Computational notebook: a minibinder for the Haloferax DUF7344 domain-containing protein

The target is the DUF7344 domain-containing protein from Haloferax, and the binder is a 76-residue minibinder.

Target sequence: MAREMGGQETDAGGVFEALANPAQRELLFALADANPVDDETLDPAELLTSDGEVDIPERTQIGLYHVHLPKLDEFGFIRWDRENGQICTGDGWNDVAPVLDVIRENEERFPEGVL

Starting binder sequence: RSFVEAALEKAEEMIEEDEDVDPDELQIYLVIAAAYIAANNENPEKALEFLEENLDEEMSAEEILEALEELEEEFQ

Predicted starting complex, target first:
């Protein structure tokens, strides 16, 4: 797996940076909940849209496509098909997914509103 | 460097760059750091217990930094 980046970052630093951003965290949780298999591709805007809700706000879409998807793809946690506007899990997905699982499995231990 | 060190460095950077940093955003660093340790440990309960003992609904940025430092020392 290619983890080479300008300035040389560690895997741990990339995982933290991905999860520290609320929009990126929400997308990663939604991707984990969708549980894609065999490089299944998904629409990231649809992942962020809850049942019964309208499309995500325009400001959120701009951040998603211009900041968050490029960063998550660069770290390798997702793979972003810019031409089709879809994502799948990347080669580094297993560096971030177990952390998401721990958080999900232990949410009742956290004060309300922290996550 | 370790995951907790990355979280500490980023939290310090946020506080330095933003005088009105939202402590709720920093609290998430503590949750993520403890979750990372738990995900990479055969006995995750100690990291989760640390989180329960040190995470409050309202924490100051300084309290959060102290908790991150203790987490680093205890699990590194």
């Amino acid at each position: 797996m290619a983890r080479e980046m300008g300035g040389q970052e560690t895997d741990a630093g990339g995982v933290f940076e991905a999860l520290a951003n609320p929009a990126q965290r929400e997308l990663l949780f939604a991707l984990a909940d969708a549980n894609p298999v065999d490089d299944e591709t998904l629409d990231p805007a649809e992942l962020l849209t809850s049942d019964g809700e309208v499309d995500i706000p325009e400001r959120t879409q701009i951040g998603l496509y211009h900041v968050h998807l490029p960063k998550l793809d660069e770290f390798g946690f997702i793979r972003w098909d810019r031409e089709n506007g879809q994502i799948c899990t990347g080669d580094g997905w297993n560096d971030v997914a177990p952390v998401l699982d721990v958080i999900r499995e232990n949410e009742e231990r956290f004060p309300e509103g922290v996550l | 460097r370790s995951f907790v060190e990355a979280a500490l460095e980023k939290a310090e950077e946020m506080i330095e760059e933003d005088e009105d940093v939202d402590p709720d955003e920093l609290q998430i660093y503590l949750v993520i750091a403890a979750a990372y340790i738990a995900a990479n440990n055969e006995n995750p309960e100690k990291a989760l217990e640390f989180l329960e003992e040190n995470l409050d609904e309202e924490m100051s940025a300084e309290e959060i930094l102290e908790a991150l430092e203790e987490l680093e020392e205890e699990f590194q």

Every structure and every outcome below comes from a structure prediction model; no assay has measured any of them.

Trial 1. The replacement is E49D, in helix 3 of the binder. Here's the takeaway for E49D: predicted binding holds steady. The binder's Glu49 only just reaches the target's Arg109, while Asp49 forms a salt bridge with it. Both side chains are acidic, so the change probably adds little that this spot lacks. The starting design remains the incumbent.

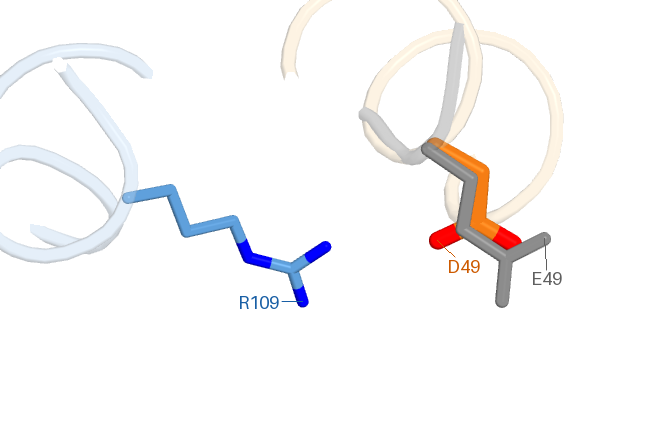
Close-up of E49D with the target's Arg109; the old side chain is gray, the new one orange and the target's residues blue. These views use one predicted model apiece and draw its polar contacts as dashes; the text goes by what most predictions agree on, which may be fewer bonds.

Trial 2. The replacements are A7Q + I28R + L51T, in helices 1, 2 and 3. In this model, the set appears to leave the binder worse at binding the target. Gln7 still touches the target's Phe16, and Thr51 still touches Phe110. Arg28 keeps Leu115 and picks up Val114, but gives up the target's Arg25, perhaps because the two positive charges repel. Which replacement does the damage can't be told from this trial. The starting design stays the incumbent.

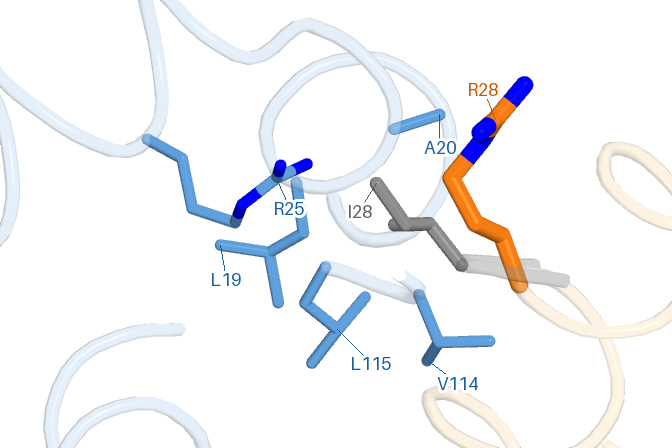
Close-up of I28R with the target's Leu19, Ala20, Arg25, Val114 and Leu115.

Trial 3. The replacements are Y29M + A39M + L48E + E52D, two in helix 2 and two in helix 3. The likely effect of this set is that binding gets much weaker. In the incumbent, Tyr29 lies on the target's Phe16 and Ala20, Ala39 on Pro98 and Val99, Leu48 on Asn106 and Arg109, and Glu52 pairs with Arg109. The model can't place the variant reliably, so its new contacts can't be read. One possible factor is Met39, far bulkier than the alanine it replaces. Nothing is carried forward.

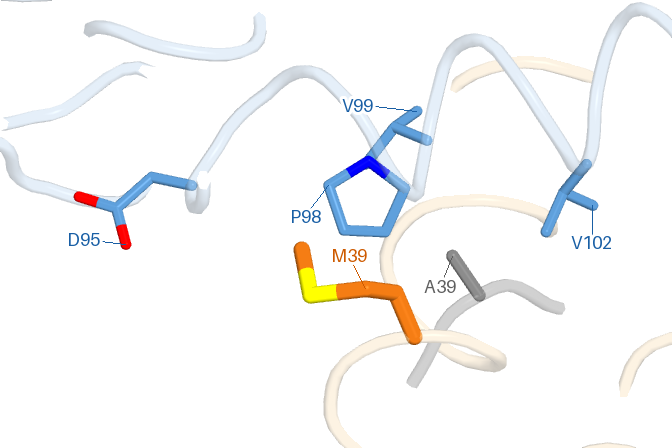
Close-up of A39M with the target's Asp95, Pro98, Val99 and Val102.

Trial 4. The replacements are D24K + I32L, both in helix 2, and D56S, in the loop after helix 3. Here's the takeaway for D24K + I32L + D56S: predicted binding improves. Asp24 has no steady contact with the target, whereas Lys24 just reaches Glu112, an opposite charge that may help. Leu32 rests on the target's Leu19 as Ile32 does, and residue 56 grazes Pro111 before and after. The gain belongs to the set, since no replacement is tested alone. All three are carried forward in the new incumbent.

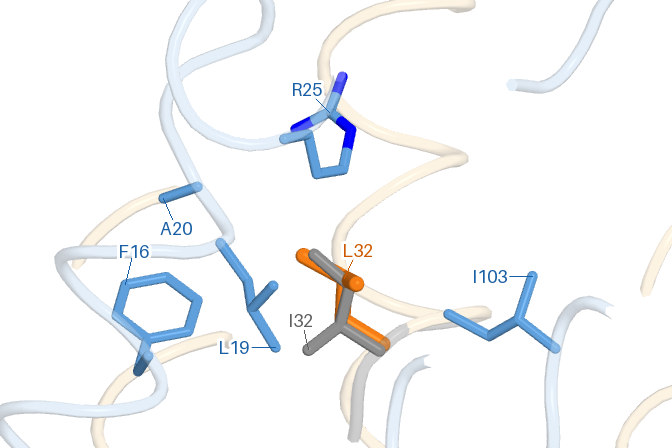
Close-up of I32L with the target's Phe16, Leu19, Ala20, Arg25 and Ile103.

Trial 5. The replacements are I28V + Y29F, in helix 2, and L51E, in helix 3. In this model, they appear to leave the binder worse at binding the target. Val28 keeps Leu115 and gains Val114 but loses the target's Arg25. Phe29 holds both of Tyr29's partners, Phe16 and Ala20. Glu51 still meets Phe110, though a charged side chain is probably a poor match for that aromatic ring. Nearby, Ala38, Leu48 and Leu55 each lose a contact. The trial 4 design remains the incumbent.

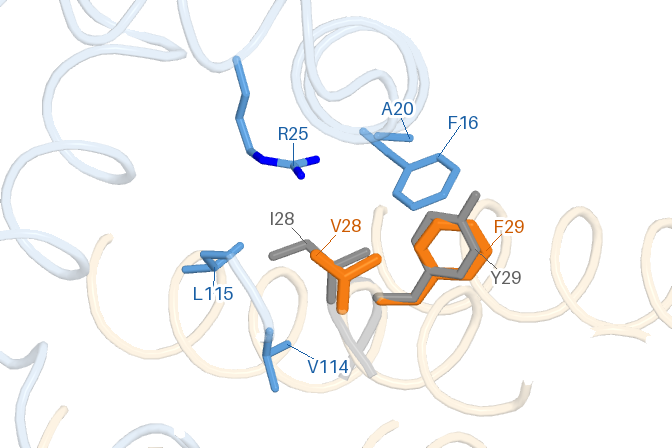
Close-up of I28V and Y29F with the target's Phe16, Ala20, Arg25, Val114 and Leu115.

Trial 6. The replacement is A7Q, in helix 1, this time alone. The likely effect of A7Q is that binding gets much weaker. Ala7 sits against the target's Phe16, and so does Gln7, so the direct contact survives. Around it, Ala6 loses Phe16, Tyr29 loses Ala20 and Ala35 loses Val102, although Leu32 gains Phe16 and Ala20. A longer, polar side chain probably fits poorly beside the greasy Phe16. The incumbent is unchanged.

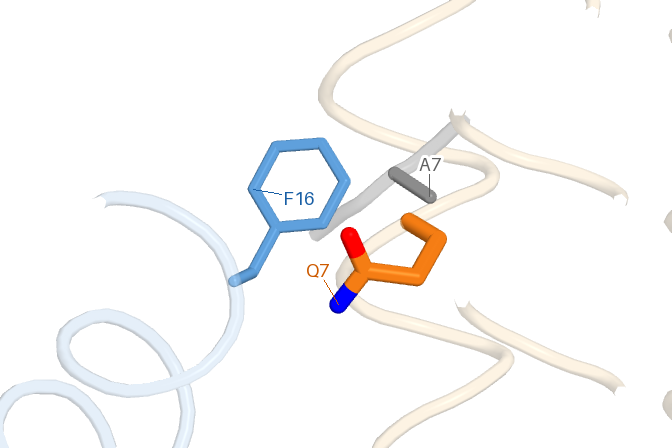
Close-up of A7Q with the target's Phe16.

Trial 7. The replacements are K24D + Q27T + L32I, in helix 2, and E58P, in the loop after helix 3. Here's the takeaway for this set: predicted binding deteriorates sharply. K24D and L32I undo two changes from trial 4. Asp24 loses the slight touch on the target's Glu112, as expected between two acids. Thr27, shorter than Gln27, hardly reaches Val114, and Ile32 keeps Leu19. Residue 58 has no steady contact either way. The separate contributions remain unknown, and the incumbent stands.

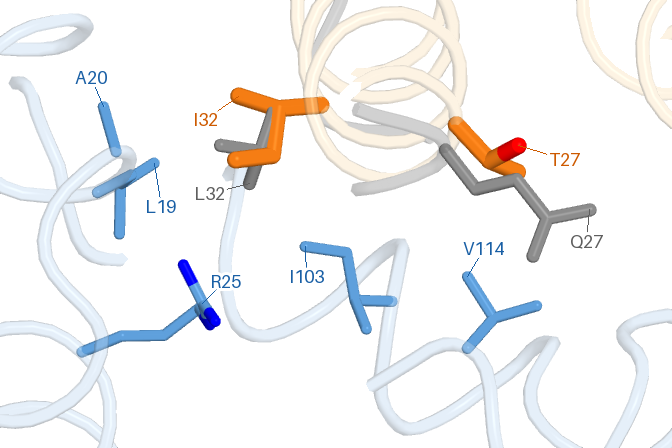
Close-up of L32I and Q27T with the target's Leu19, Ala20, Arg25, Ile103 and Val114.

Trial 8. The replacements are E25Q + L32R + Y36K, in helix 2, and E57H, in the loop after helix 3. In this model, they appear to leave the binder much worse at binding the target. Leu32 normally covers the target's Leu19, and Tyr36 covers Ala12 and Val15. Putting positive charges at these two greasy contacts is a plausible cause, but the model gives no dependable placement for the variant, so its contacts can't confirm this. None of the four is kept.

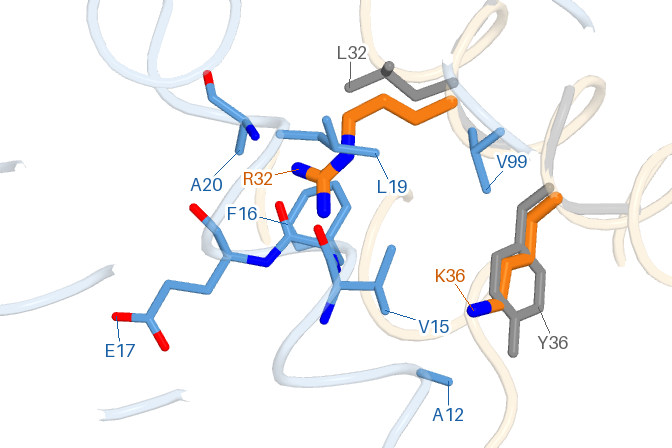
Close-up of L32R and Y36K, laid onto the earlier design's pose, with the target's Ala12, Val15, Phe16, Glu17, Leu19, Ala20 and Val99.

Trial 9. The replacements are F3Y + K10H, in helix 1, and S56N, in the loop after helix 3. The likely effect of this set is that binding gets weaker. Tyr3 keeps all of Phe3's partners, the target's Ala12, Val15 and Phe16, and His10 stays on Phe16. Asn56 loses the light touch on Pro111. Tyr3 does bring a polar hydroxyl to a greasy patch, which may cost something, but the contacts don't settle the matter. The incumbent is unchanged.

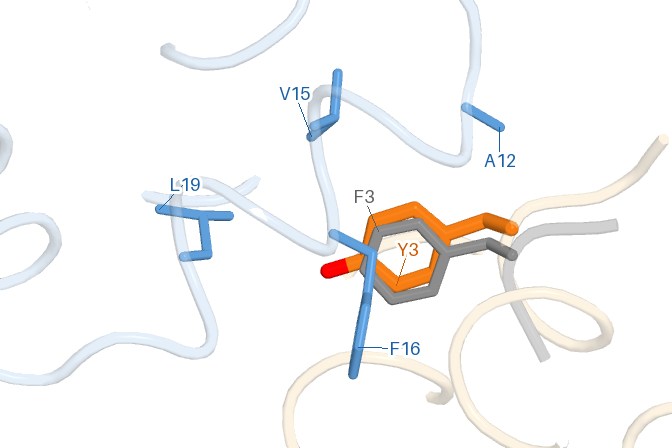
Close-up of F3Y with the target's Ala12, Val15, Phe16 and Leu19.

Trial 10. The replacements are Y36H + A39L, in helix 2, and E52Q, in helix 3. Here's the takeaway for Y36H + A39L + E52Q: predicted binding deteriorates. His36 trades the target's Ala12 and Val15 for Val99. Leu39 keeps Pro98 and Val99 and adds Val102. Gln52 still lies against Arg109 but, being neutral, can't keep the salt bridge, a likely part of the cost. Glu25 of the binder gains a salt bridge with the target's Arg25, which doesn't rescue the set. The trial 4 design remains the incumbent.

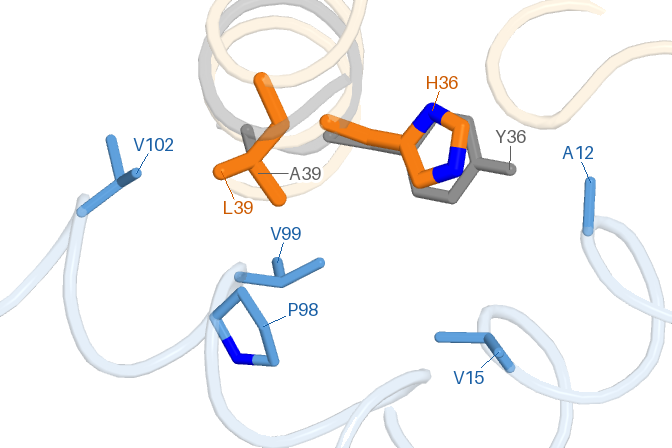
Close-up of A39L and Y36H with the target's Ala12, Val15, Pro98, Val99 and Val102.

Trial 11. The replacement is A38M, in helix 2. In this model, A38M appears to leave the binder no better or worse at binding the target. Both Ala38 and the larger Met38 rest on the target's Val102. Elsewhere Phe3 gains Leu19, and Ile28 and Val31 gain Val114, while Tyr29 loses Ala20 and Leu48 loses Asn106. These shifts may simply offset one another. The replacement isn't carried forward.

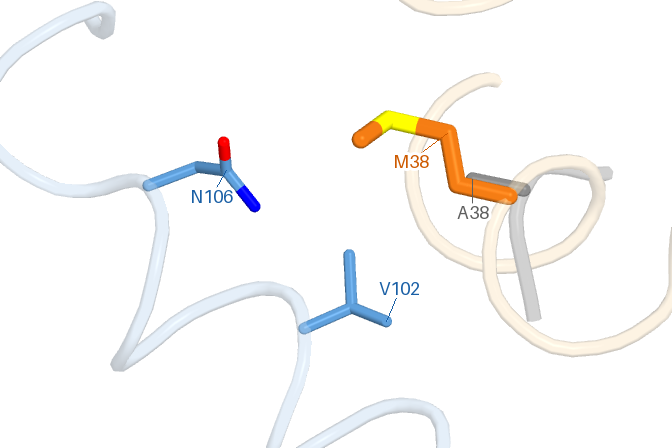
Close-up of A38M with the target's Val102 and Asn106.

Trial 12. The replacements are A6F, in helix 1, Q27Y, in helix 2, and E52W, in helix 3. The likely effect of this set is that binding gets neither stronger nor weaker. Phe6 extends Ala6's contact with the target's Phe16 to Ala12 and Gly13, and Tyr27 stays on Val114. Trp52 gives up the salt bridge with Arg109 but covers Asn106, Arg109 and Phe110, so its broad surface may make up for the lost charge. The incumbent stays as it is.

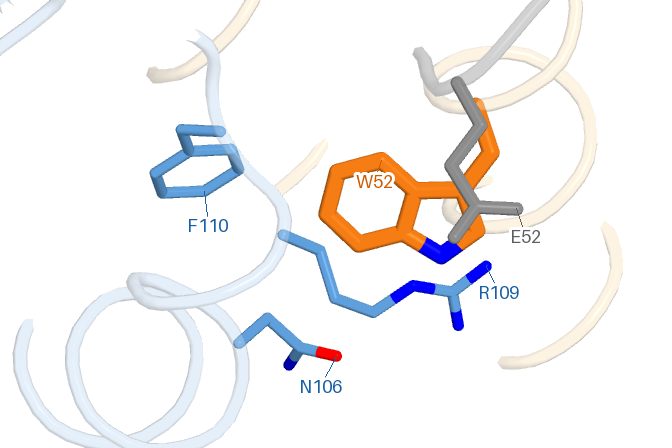
Close-up of E52W with the target's Asn106, Arg109 and Phe110.

Trial 13. The replacement is L51T, in helix 3, now by itself. Here's the takeaway for L51T: predicted binding deteriorates. Thr51 still touches the target's Phe110, as Leu51 does, but neighboring Leu48 loses Asn106. Threonine is smaller and more polar, so it probably offers Phe110 less greasy surface. The incumbent keeps its leucine.

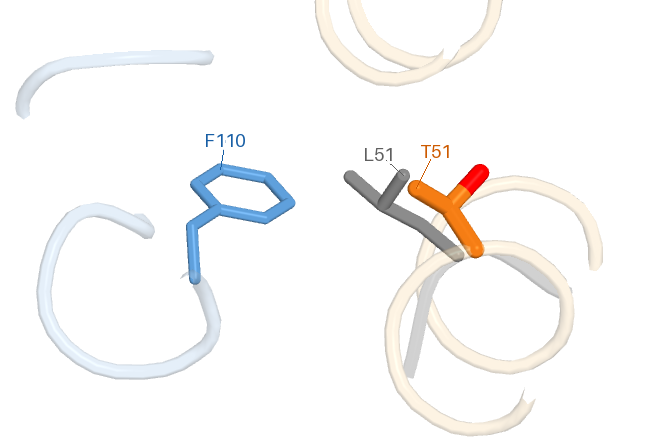
Close-up of L51T with the target's Phe110.

Trial 14. The replacement is A6M, in helix 1. In this model, A6M appears to leave the binder better at binding the target. Ala6 reaches only the target's Phe16, whereas Met6 covers Ala12, Gly13 and Phe16. The longer, greasy side chain probably fills space that alanine leaves open. Glu57 also gains Pro111, while Ala7 loses its firm contact with Phe16. This replacement is tested alone, so the predicted gain is its own. A6M joins the trial 4 changes in the new incumbent.

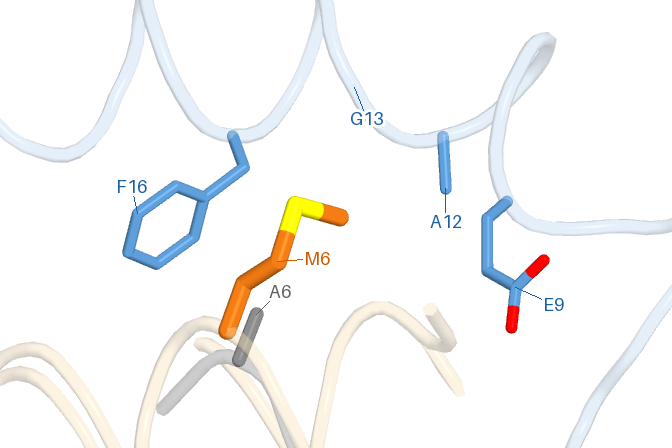
Close-up of A6M with the target's Glu9, Ala12, Gly13 and Phe16.

Trial 15. The replacement is Y29A, in helix 2. The likely effect of Y29A is that binding gets weaker. Tyr29 lies against the target's Phe16 and Ala20; Ala29 has no steady contact with the target, and nearby Val31 loses Phe110. Removing the large aromatic side chain probably leaves Phe16 less well covered. The incumbent keeps Tyr29.

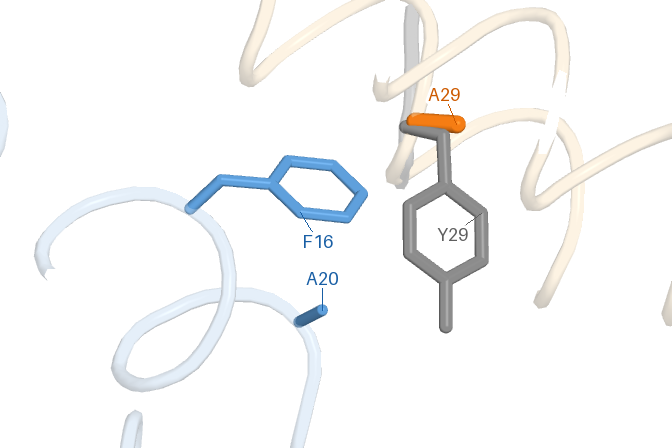
Close-up of Y29A with the target's Phe16 and Ala20.

Trial 16. The replacements are Q27M + L32I, in helix 2, E58D, in the loop after helix 3, and Q76N, at the end of the chain. Here's the takeaway for this set: predicted binding holds steady. Met27 settles on the target's Pro111 and Val114, where Gln27 only grazes Val114. Ile32 keeps Leu19 and adds Phe16, but Glu52 loses its packing against Arg109, which may cancel the gains. Residues 58 and 76 make no steady contact before or after. The trial 14 design remains the incumbent.

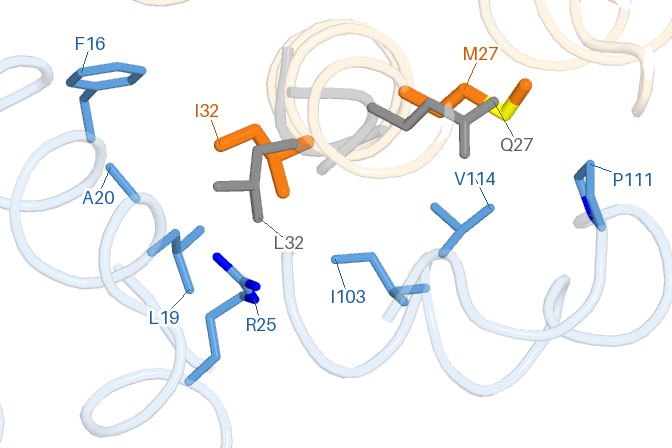
Close-up of L32I and Q27M with the target's Phe16, Leu19, Ala20, Arg25, Ile103, Pro111 and Val114.

Trial 17. The replacements are K10R, in helix 1, and I28R + N40M, in helix 2. In this model, they appear to leave the binder worse at binding the target. Arg10 stays on the target's Phe16, as Lys10 does. Arg28 keeps Leu115 and hydrogen-bonds to the backbone of Val114, yet it sits close to the target's Arg25, where like charges probably repel. Met40 adds only faint touches on Asp95 and Val99. The incumbent is unchanged.

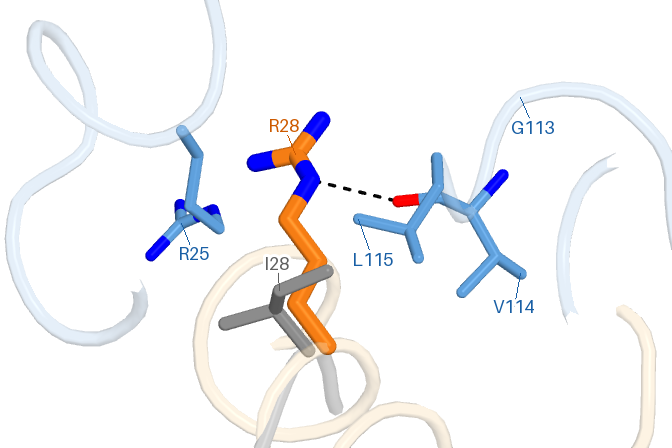
Close-up of I28R with the target's Arg25, Gly113, Val114 and Leu115.

Trial 18. The replacements are A7Q + K10R, in helix 1, and E62K, in helix 4. The likely effect of this set is that binding gets weaker. Gln7 makes a fuller contact with the target's Phe16 than Ala7 does, and Arg10 stays on the same residue, but Tyr29 loses it. Polar Gln7 may again be a poor companion for Phe16. Residue 62 has no steady contact in either form. Nothing is carried forward.

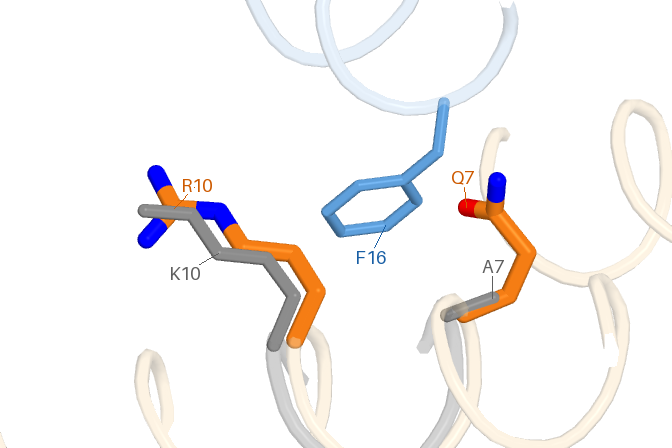
Close-up of K10R and A7Q with the target's Phe16.

Trial 19. The replacements are K10R, in helix 1, Q27M, in helix 2, E57A, in the loop after helix 3, and L71F, in helix 4. Here's the takeaway for K10R + Q27M + E57A + L71F: predicted binding improves. Arg10 remains on the target's Phe16, and Ala57 remains on Pro111. Met27 rests firmly on Val114, a greasy match that may help. Lys24 gains Gly113 and Val114, and Leu48 gains Arg109, while Ala38, Leu51 and Leu55 each lose a contact. Residue 71 has no steady contact before or after. The credit can't be divided, and all four replacements are carried forward.

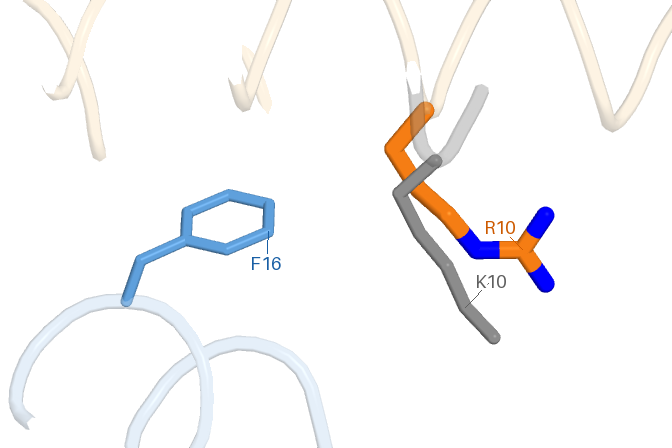
Close-up of K10R with the target's Phe16.

The trial 19 design is the best overall, and the model ranks it far better than the start. It carries A6M, K10R, D24K, Q27M, I32L, D56S, E57A and L71F.

Final binder sequence: RSFVEMALERAEEMIEEDEDVDPKELMIYLVLAAAYIAANNENPEKALEFLEENLSAEMSAEEILEALEEFEEEFQ

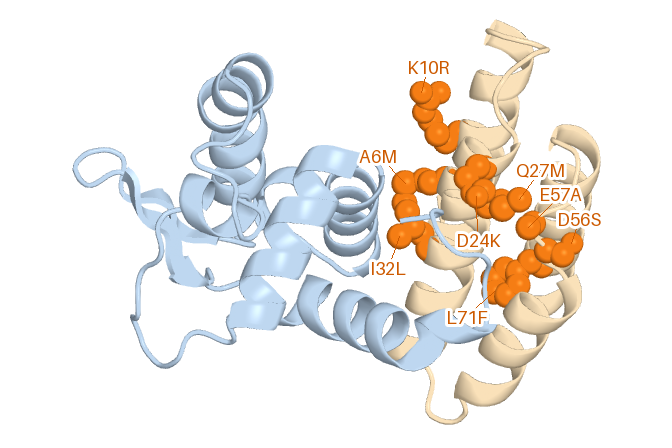
The whole final complex, with the target pale blue, the binder pale orange and the side chains that differ from the start as orange spheres.

What this target wants from a binder, as far as the predictions go, is a greasy surface with charges kept to its edges. In helix 1, they favor Phe3 and a long, greasy Met6 against Ala12, Gly13, Val15 and Phe16 of the target. Position 7 favors a small alanine: glutamine does badly alone and in both sets that include it. Position 10 accepts lysine or arginine, with arginine's own effect unresolved.

In helix 2, Tyr29 has the clearest support, since cutting it to alanine weakens predicted binding. Greasy side chains suit positions 28, 32 and 36, beside Arg25, Leu19 and the Ala12–Val15 patch; charged replacements there appear only in losing sets. Leucine and isoleucine both seem workable at 32. Met27 suits Val114, and Lys24 suits the backbone and charge of Glu112, though both arrive in sets. Position 39 is best left as alanine, since larger side chains appear only in losing sets, while position 38 tolerates methionine.

In helix 3, the predictions favor Leu51 over threonine, even though the final design no longer shows its contact with Phe110. Acidic residues at 45 and 52 suit Arg109, although tryptophan at 52 appears in a set that breaks even. The things to avoid are polar side chains beside Phe16, positive charge beside the target's Arg25, and trust in contact counts alone: several losing variants keep the contacts they started with.